# Fitting a minibinder to a stress-response barrel protein

The starting design is a 94-residue minibinder that rests its third and fourth helices against a bacterial stress-response A/B barrel domain-containing protein. Every structure and outcome here is computed, and none has been tested experimentally.

Target: MFHHVFFWLHNPADRDALIAGLESLRAIPQIRALHIGIPAATEQRDVVESGFAVSELMQFDSLADQKAYQDHPLHLRFVEQCGHLWSRVVVYDVEPI

Starting binder: GEELSPEEEKELIRRSIRLILRFFRQFEGLLEKDAKGKRFLSPADEARVEKALKKFVKKNKIVMDAEFIFRLYRQAIKYGGEETLLQMLESKYL

Predicted structure:
Amino acid sequence: MFHHVFFWLHNPADRDALIAGLESLRAIPQIRALHIGIPAATEQRDVVESGFAVSELMQFDSLADQKAYQDHPLHLRFVEQCGHLWSRVVVYDVEPI
Amino acid sequence: GEELSPEEEKELIRRSIRLILRFFRQFEGLLEKDAKGKRFLSPADEARVEKALKKFVKKNKIVMDAEFIFRLYRQAIKYGGEETLLQMLESKYL
């Protein structure tokens, strides 16, 4: 399954701090893949959301692994250390078919 | 286990968050400021407030880790206060 998260920042200058926090999550063994991104420089269209500052795309082998990730000490530390940086978070949890 | 609807589970979490915010309001008078103007509790007050939080969480049957909530509180008072703590708890649990 895919866990795709988009972060808006209170202060755009905090982007690199958030990215560093997201990079620290790579040590969590339940994560099969992690891609960290910024809005792509594609054409502006009404259906394109480009207001976020940073995205993370995670893949898990199971819902149990995603739950274990949510409770993992490194994830809790990420929320503790970086949770004040973002003004909005949007999550898409996707089951591939 | 008892099966709650998704809406019932969210309402329990919202109630827990409101209780946690109210709990911490009683200690605002203990907050000090460092040289950069960031708020903190003295080490003695940290120990006292965390101990009180653990009892409060247990008494109110809040299904959240009291030690983690206290660490979020320490960050929240440093960077923004009650609104920051609310946002961090919502992002984690809702």
């Amino acid at each position: 399954m895919f866990h795709h998260v988009f972060f808006w920042l209170h202060n755009p200058a905090d982007r690199d701090a958030l990215i560093a926090g997201l990079e620290s999550l790579r040590a969590i063994p339940q994560i099969r893949a992690l891609h960290i991104g910024i809005p792509a420089a594609t054409e502006q269209r009404d259906v394109v959301e480009s207001g976020f500052a940073v995205s993370e795309l995670m893949q898990f082998d199971s819902l149990a692994d995603q739950k274990a990730y949510q409770d993992h000490p490194l994830h809790l530390r990420f929320v503790e250390q970086c949770g004040h940086l973002w003004s909005r978070v949007v999550v898409y949890d996707v089951e591939p078919i | 286990g008892e099966e709650l609807s998704p809406e019932e589970e969210k309402e329990l979490i919202r109630r827990s968050i409101r209780l946690i915010l109210r709990f911490f309001r009683q200690f605002e008078g203990l907050l000090e400021k460092d040289a950069k103007g960031k708020r903190f509790l003295s080490p003695a007050d940290e120990a006292r407030v965390e101990k009180a939080l653990k009892k409060f969480v247990k008494k109110n049957k809040i299904v959240m880790d009291a030690e983690f909530i206290f660490r979020l509180y320490r960050q929240a008072i440093k960077y923004g206060g009650e609104e920051t703590l609310l946002q961090m708890l919502e992002s984690k649990y809702l």

Binder helix 3 lies along target Leu76, Val79, Glu80 and His84, while helix 4 reaches target Gly83 and Trp86. Each step mutates the current lead, the best design so far. Residues belong to the binder unless marked as the target's.

## Helices 3 and 4

What does mutating Tyr79 to Lys do?

Computed binding drops sharply. Tyr79 lies against target His84, and a flexible, charged chain may be a poor substitute for its ring. The variant has no reliable pose.

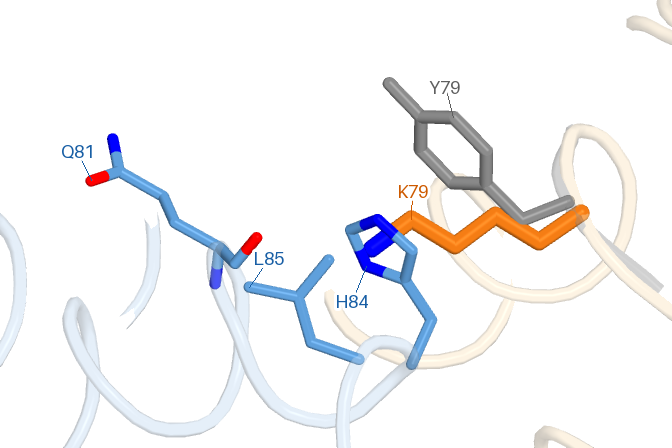
Tyr79 to Lys, overlaid on the earlier pose, with the old side chain gray, the new orange, and target Gln81, His84 and Leu85 blue. The close-ups each come from a single predicted structure, whose polar contacts are dashed; the text counts only contacts that most of the models share.

How about Gln75 to Asp with Lys92 to Met?

The predicted loss is large, with no dependable placement. The original residues hydrogen-bond to the backbones of target Glu80 and Gln70, respectively. Asp may repel that glutamate, and Met lacks lysine's donor group.

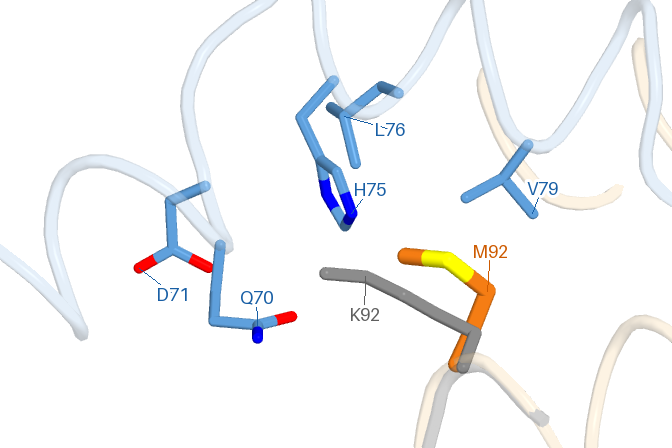
Lys92 to Met, overlaid on the earlier pose near target Gln70 and Asp71.

What follows from Tyr79 to Thr, Met88 to Asn and Ser91 to Phe?

This variant badly underperforms in silico, and its pose is uncertain. The replaced residues touch target His84, Glu80, Gly83 and Trp86, so lost packing or crowding could be responsible.

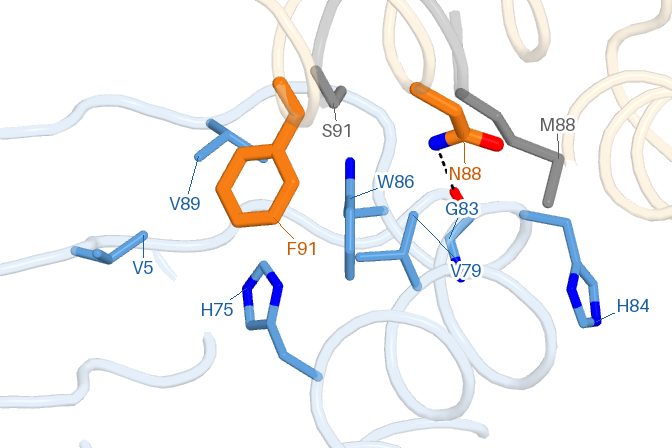
Ser91 to Phe and Met88 to Asn near target Val79, Gly83 and Trp86.

What about Gln87 to Trp?

The predicted effect is strongly negative. Gln87 hydrogen-bonds to target His10 and the backbones of target Gly83 and Trp86. A bulky indole may not fit there, though no trustworthy pose confirms this.

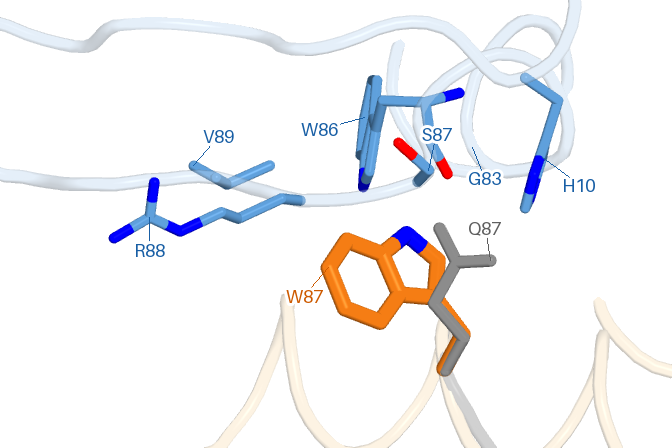
Gln87 to Trp, overlaid on the earlier pose near target His10, Gly83 and Trp86.

## Helix 1

How does Arg14 to Lys fare?

It brings a predicted gain and becomes the current lead. Neither side chain steadily touches the target, so the effect appears indirect. Elsewhere, Glu9 and Lys92 gain salt bridges to target Lys67 and Asp71, respectively, and Ser91 meets target Val79. Hydrogen bonds from Gln87 to target His10 and from Lys92 to target Gln70 disappear.

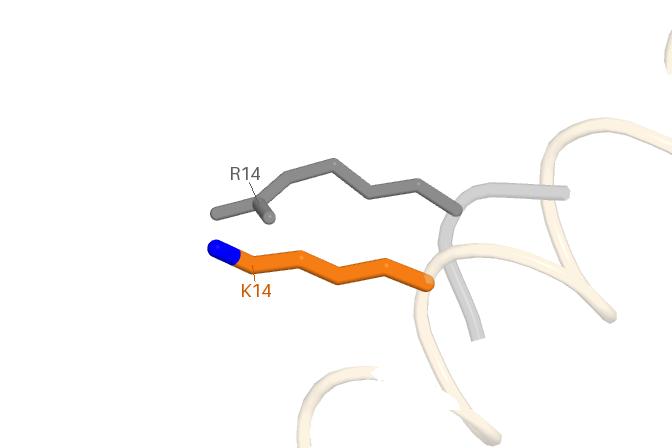
Arg14 to Lys, with no target residue close enough to draw.

## The helical face and the binder's tail

What happens with Phe68 to Ile, Gln87 to Asn and Met88 to Leu?

Computed binding falls steeply, leaving no convincing pose. Phe68 covers target Leu76 and Val79, Gln87 bonds to the target backbone, and Met88 meets target Glu80 and Gly83. The shorter replacements may not reach as well.

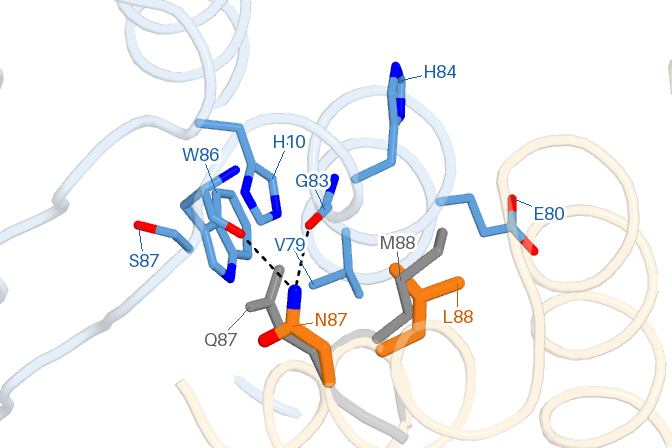
Gln87 to Asn and Met88 to Leu near target Glu80, Gly83 and Trp86.

And Tyr79 to His, Gln87 to Asn and Leu94 to Ala?

The design is predicted to bind worse. His79 keeps the contact with target His84, but Asn87, one carbon shorter than Gln, loses the hydrogen bonds to the target backbone. Ala94 only grazes the target, and Met88 and Ser91 lose some packing.

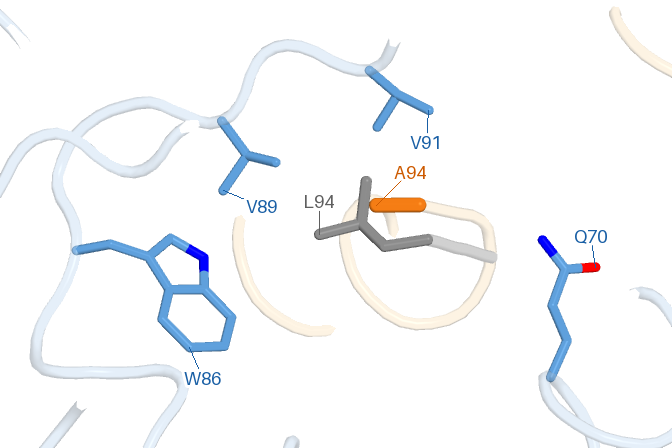
Leu94 to Ala near target Gln70, Trp86, Val89 and Val91.

What does Leu94 to Ala do alone?

It underperforms in silico. Packing against target Val89 and a backbone hydrogen bond to target His75 both go, as does Ser91's contact with target Val79. Leucine may help seat the tail in this design.

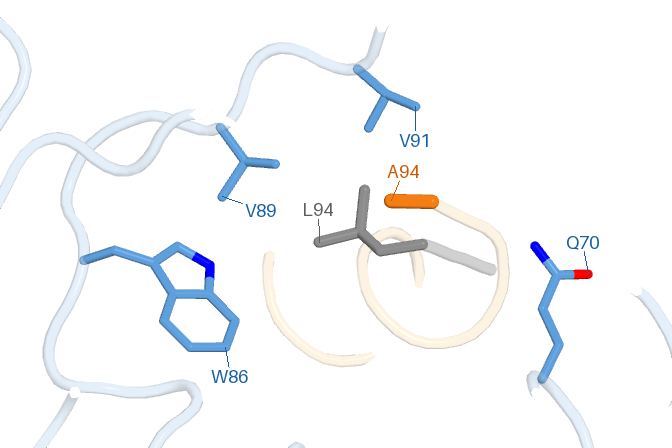
Leu94 to Ala beside target Val89 and Val91.

What comes of Leu72 to Arg, Gln87 to Asn and Tyr93 to Phe?

A large predicted loss follows, without a settled pose. Arg puts a charge where Leu72 meets target Val79 and Glu80, and Asn again shortens position 87. Tyr93 bonds to target Gln70 through its backbone, which Phe retains. The individual effects cannot be separated.

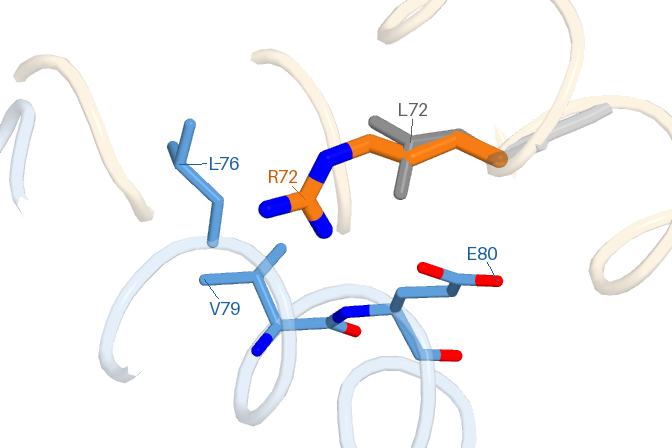
Leu72 to Arg, overlaid on the earlier pose near target Leu76, Val79 and Glu80.

How about Tyr79 to His, Gln87 to Leu and Leu94 to Ala?

Computed binding goes up, and all three mutations enter the current lead. Leu87 trades hydrogen bonds for packing against target Trp86 and Ser87. His79 still meets target His84, and Ala94 keeps the backbone bond to target His75. The earlier step combining His79 and Ala94 differs only in having Asn87, so leucine makes the difference, plausibly through nonpolar contact.

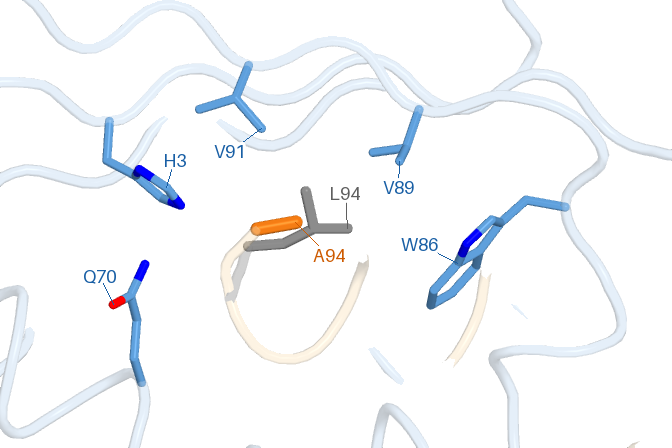
Leu94 to Ala among target His3, Trp86, Val89 and Val91.

What is the effect of Met88 to Leu?

Predicted binding holds about level, and the current lead stays. Leu88 keeps target Gly83 but loses target Glu80, while Thr84 leaves target His84. Those contacts seem dispensable here.

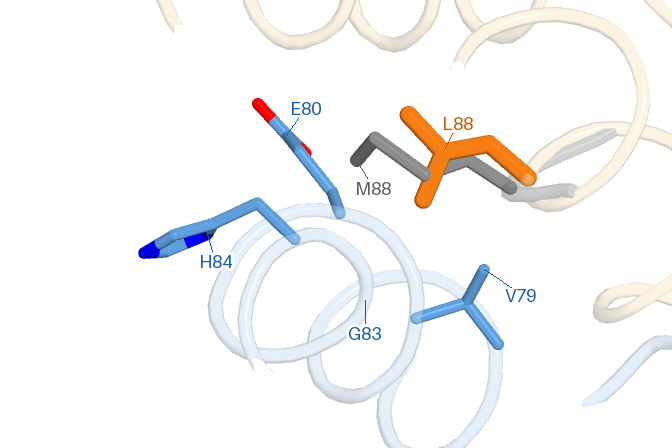
Met88 to Leu near target Glu80, Gly83 and His84.

How do Leu72 to Ile and Ala94 to Val fare together?

The predicted effect is negative. Ile72 retains contact with target Val79 and Glu80. Val94 touches target Val89 and Val91, and its backbone bond moves from target His75 to target His3. The contacts do not clearly explain the loss.

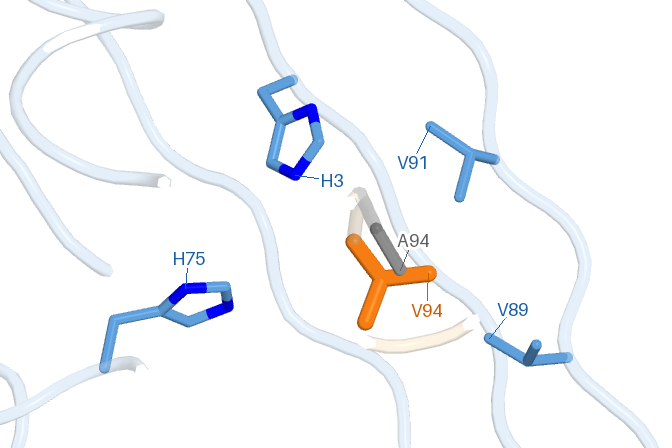
Ala94 to Val near target His3, His75, Val89 and Val91.

## Along the target's helical surface

What happens with Phe68 to Glu, Arg71 to Asn and Gln75 to Tyr?

The variant is predicted to bind far worse and cannot be placed reliably. Phe68 covers target Leu76, while Arg71 and Gln75 meet target Glu80. Putting an acid beside that leucine and removing arginine's salt bridge may both hurt.

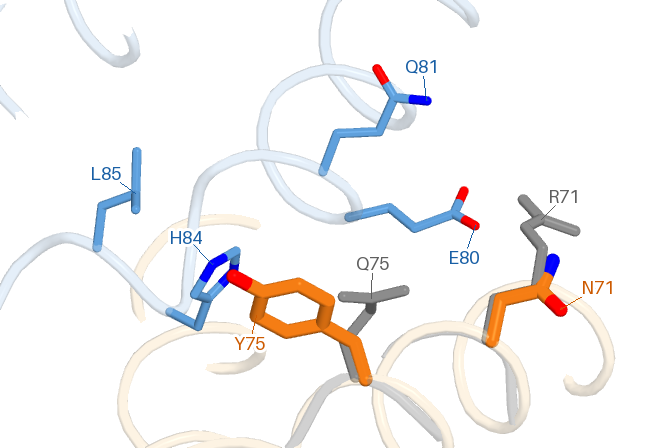
Gln75 to Tyr and Arg71 to Asn, overlaid on the earlier pose near target Glu80 and His84.

What about His79 to Tyr with Glu90 to Ile?

The pair outperforms the current lead in silico and is carried forward. Tyr79 rests against target His84 as histidine does, and position 90 makes no lasting target contact either way. A larger ring or the removed charge might help, but the contacts leave this open.

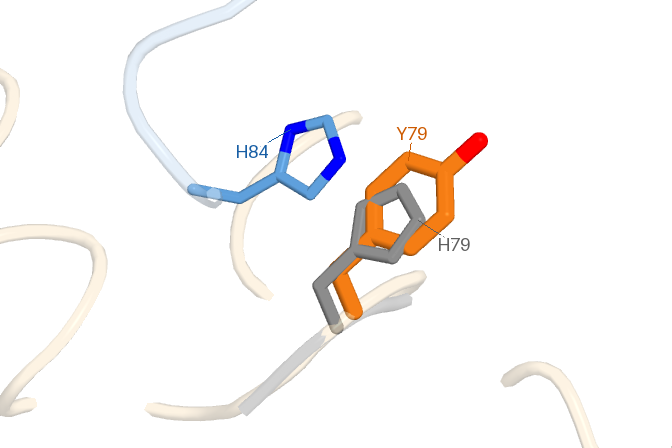
His79 to Tyr beside target His84.

What results from Leu72 to Met, Lys92 to Arg and Ala94 to Glu?

Computed binding plunges, and no firm pose emerges. Leu72 touches target Val79 and Glu80, Lys92 pairs with target Asp71, and Ala94 bonds to target His75. Altered shapes or extra charge on the tail could disturb this arrangement.

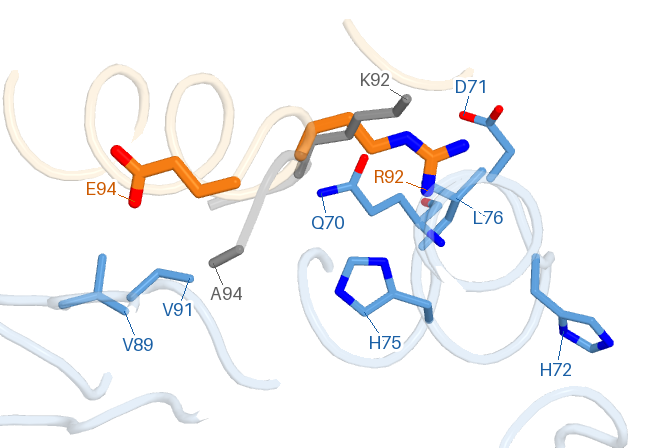
Ala94 to Glu and Lys92 to Arg, overlaid on the earlier pose near target Asp71 and His75.

How do Phe68 to Met, Ser91 to Leu and Lys92 to Phe perform?

They give a large predicted loss. Met68 and Phe92 still touch target Leu76, and Leu91 meets target Phe7 and Trp86. However, Ser91's hydrogen bond to target Trp86 and Lys92's salt bridge vanish, along with hydrogen bonds from Gln75 and Ala94. Added packing apparently cannot replace these polar links.

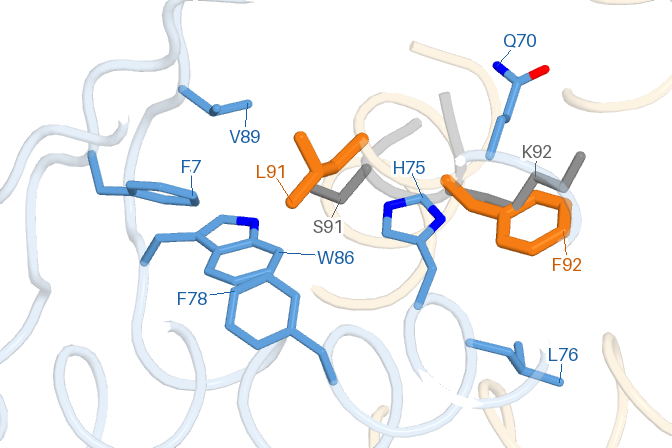
Ser91 to Leu and Lys92 to Phe near target Phe7, Leu76 and Trp86.

## The whole interface

The best design carries Arg14 to Lys, Gln87 to Leu, Glu90 to Ile and Leu94 to Ala, and is predicted to bind far better than the start.

Final binder: GEELSPEEEKELIKRSIRLILRFFRQFEGLLEKDAKGKRFLSPADEARVEKALKKFVKKNKIVMDAEFIFRLYRQAIKYGGEETLLLMLISKYA

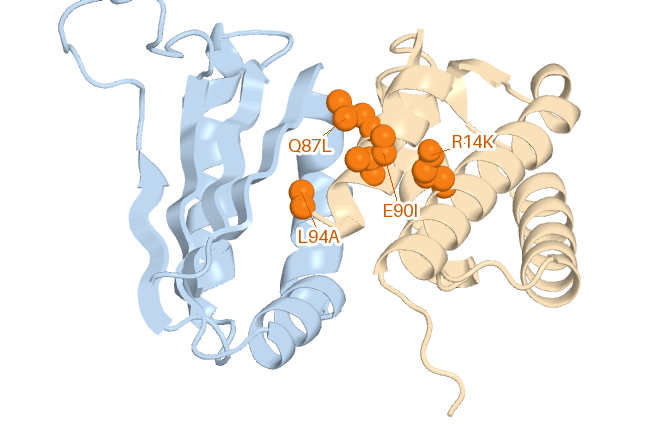
The final complex, with the target pale blue, the binder pale orange and side chains that differ from the start as orange spheres.

The predictions favor nonpolar Phe68 and Leu72 over target Leu76 and Val79, a ring at position 79 against target His84, and Leu87 beside target Trp86. Position 88 accepts Met or Leu. Polar partners surround this packing: Arg71 and Gln75 for target Glu80, small Ser91 for target Trp86, Lys92 for target Asp71, and Glu9 for target Lys67. The binder's last two residues add backbone bonds to target Gln70 and His75.

Many of these preferences rest on contacts or combined mutations and remain tentative. The predictions disfavor Lys at 79, Trp or Asn at 87, and trading polar links for bulk. Ala94 is a predicted loss alone, so its place in the best design is no reason to copy it.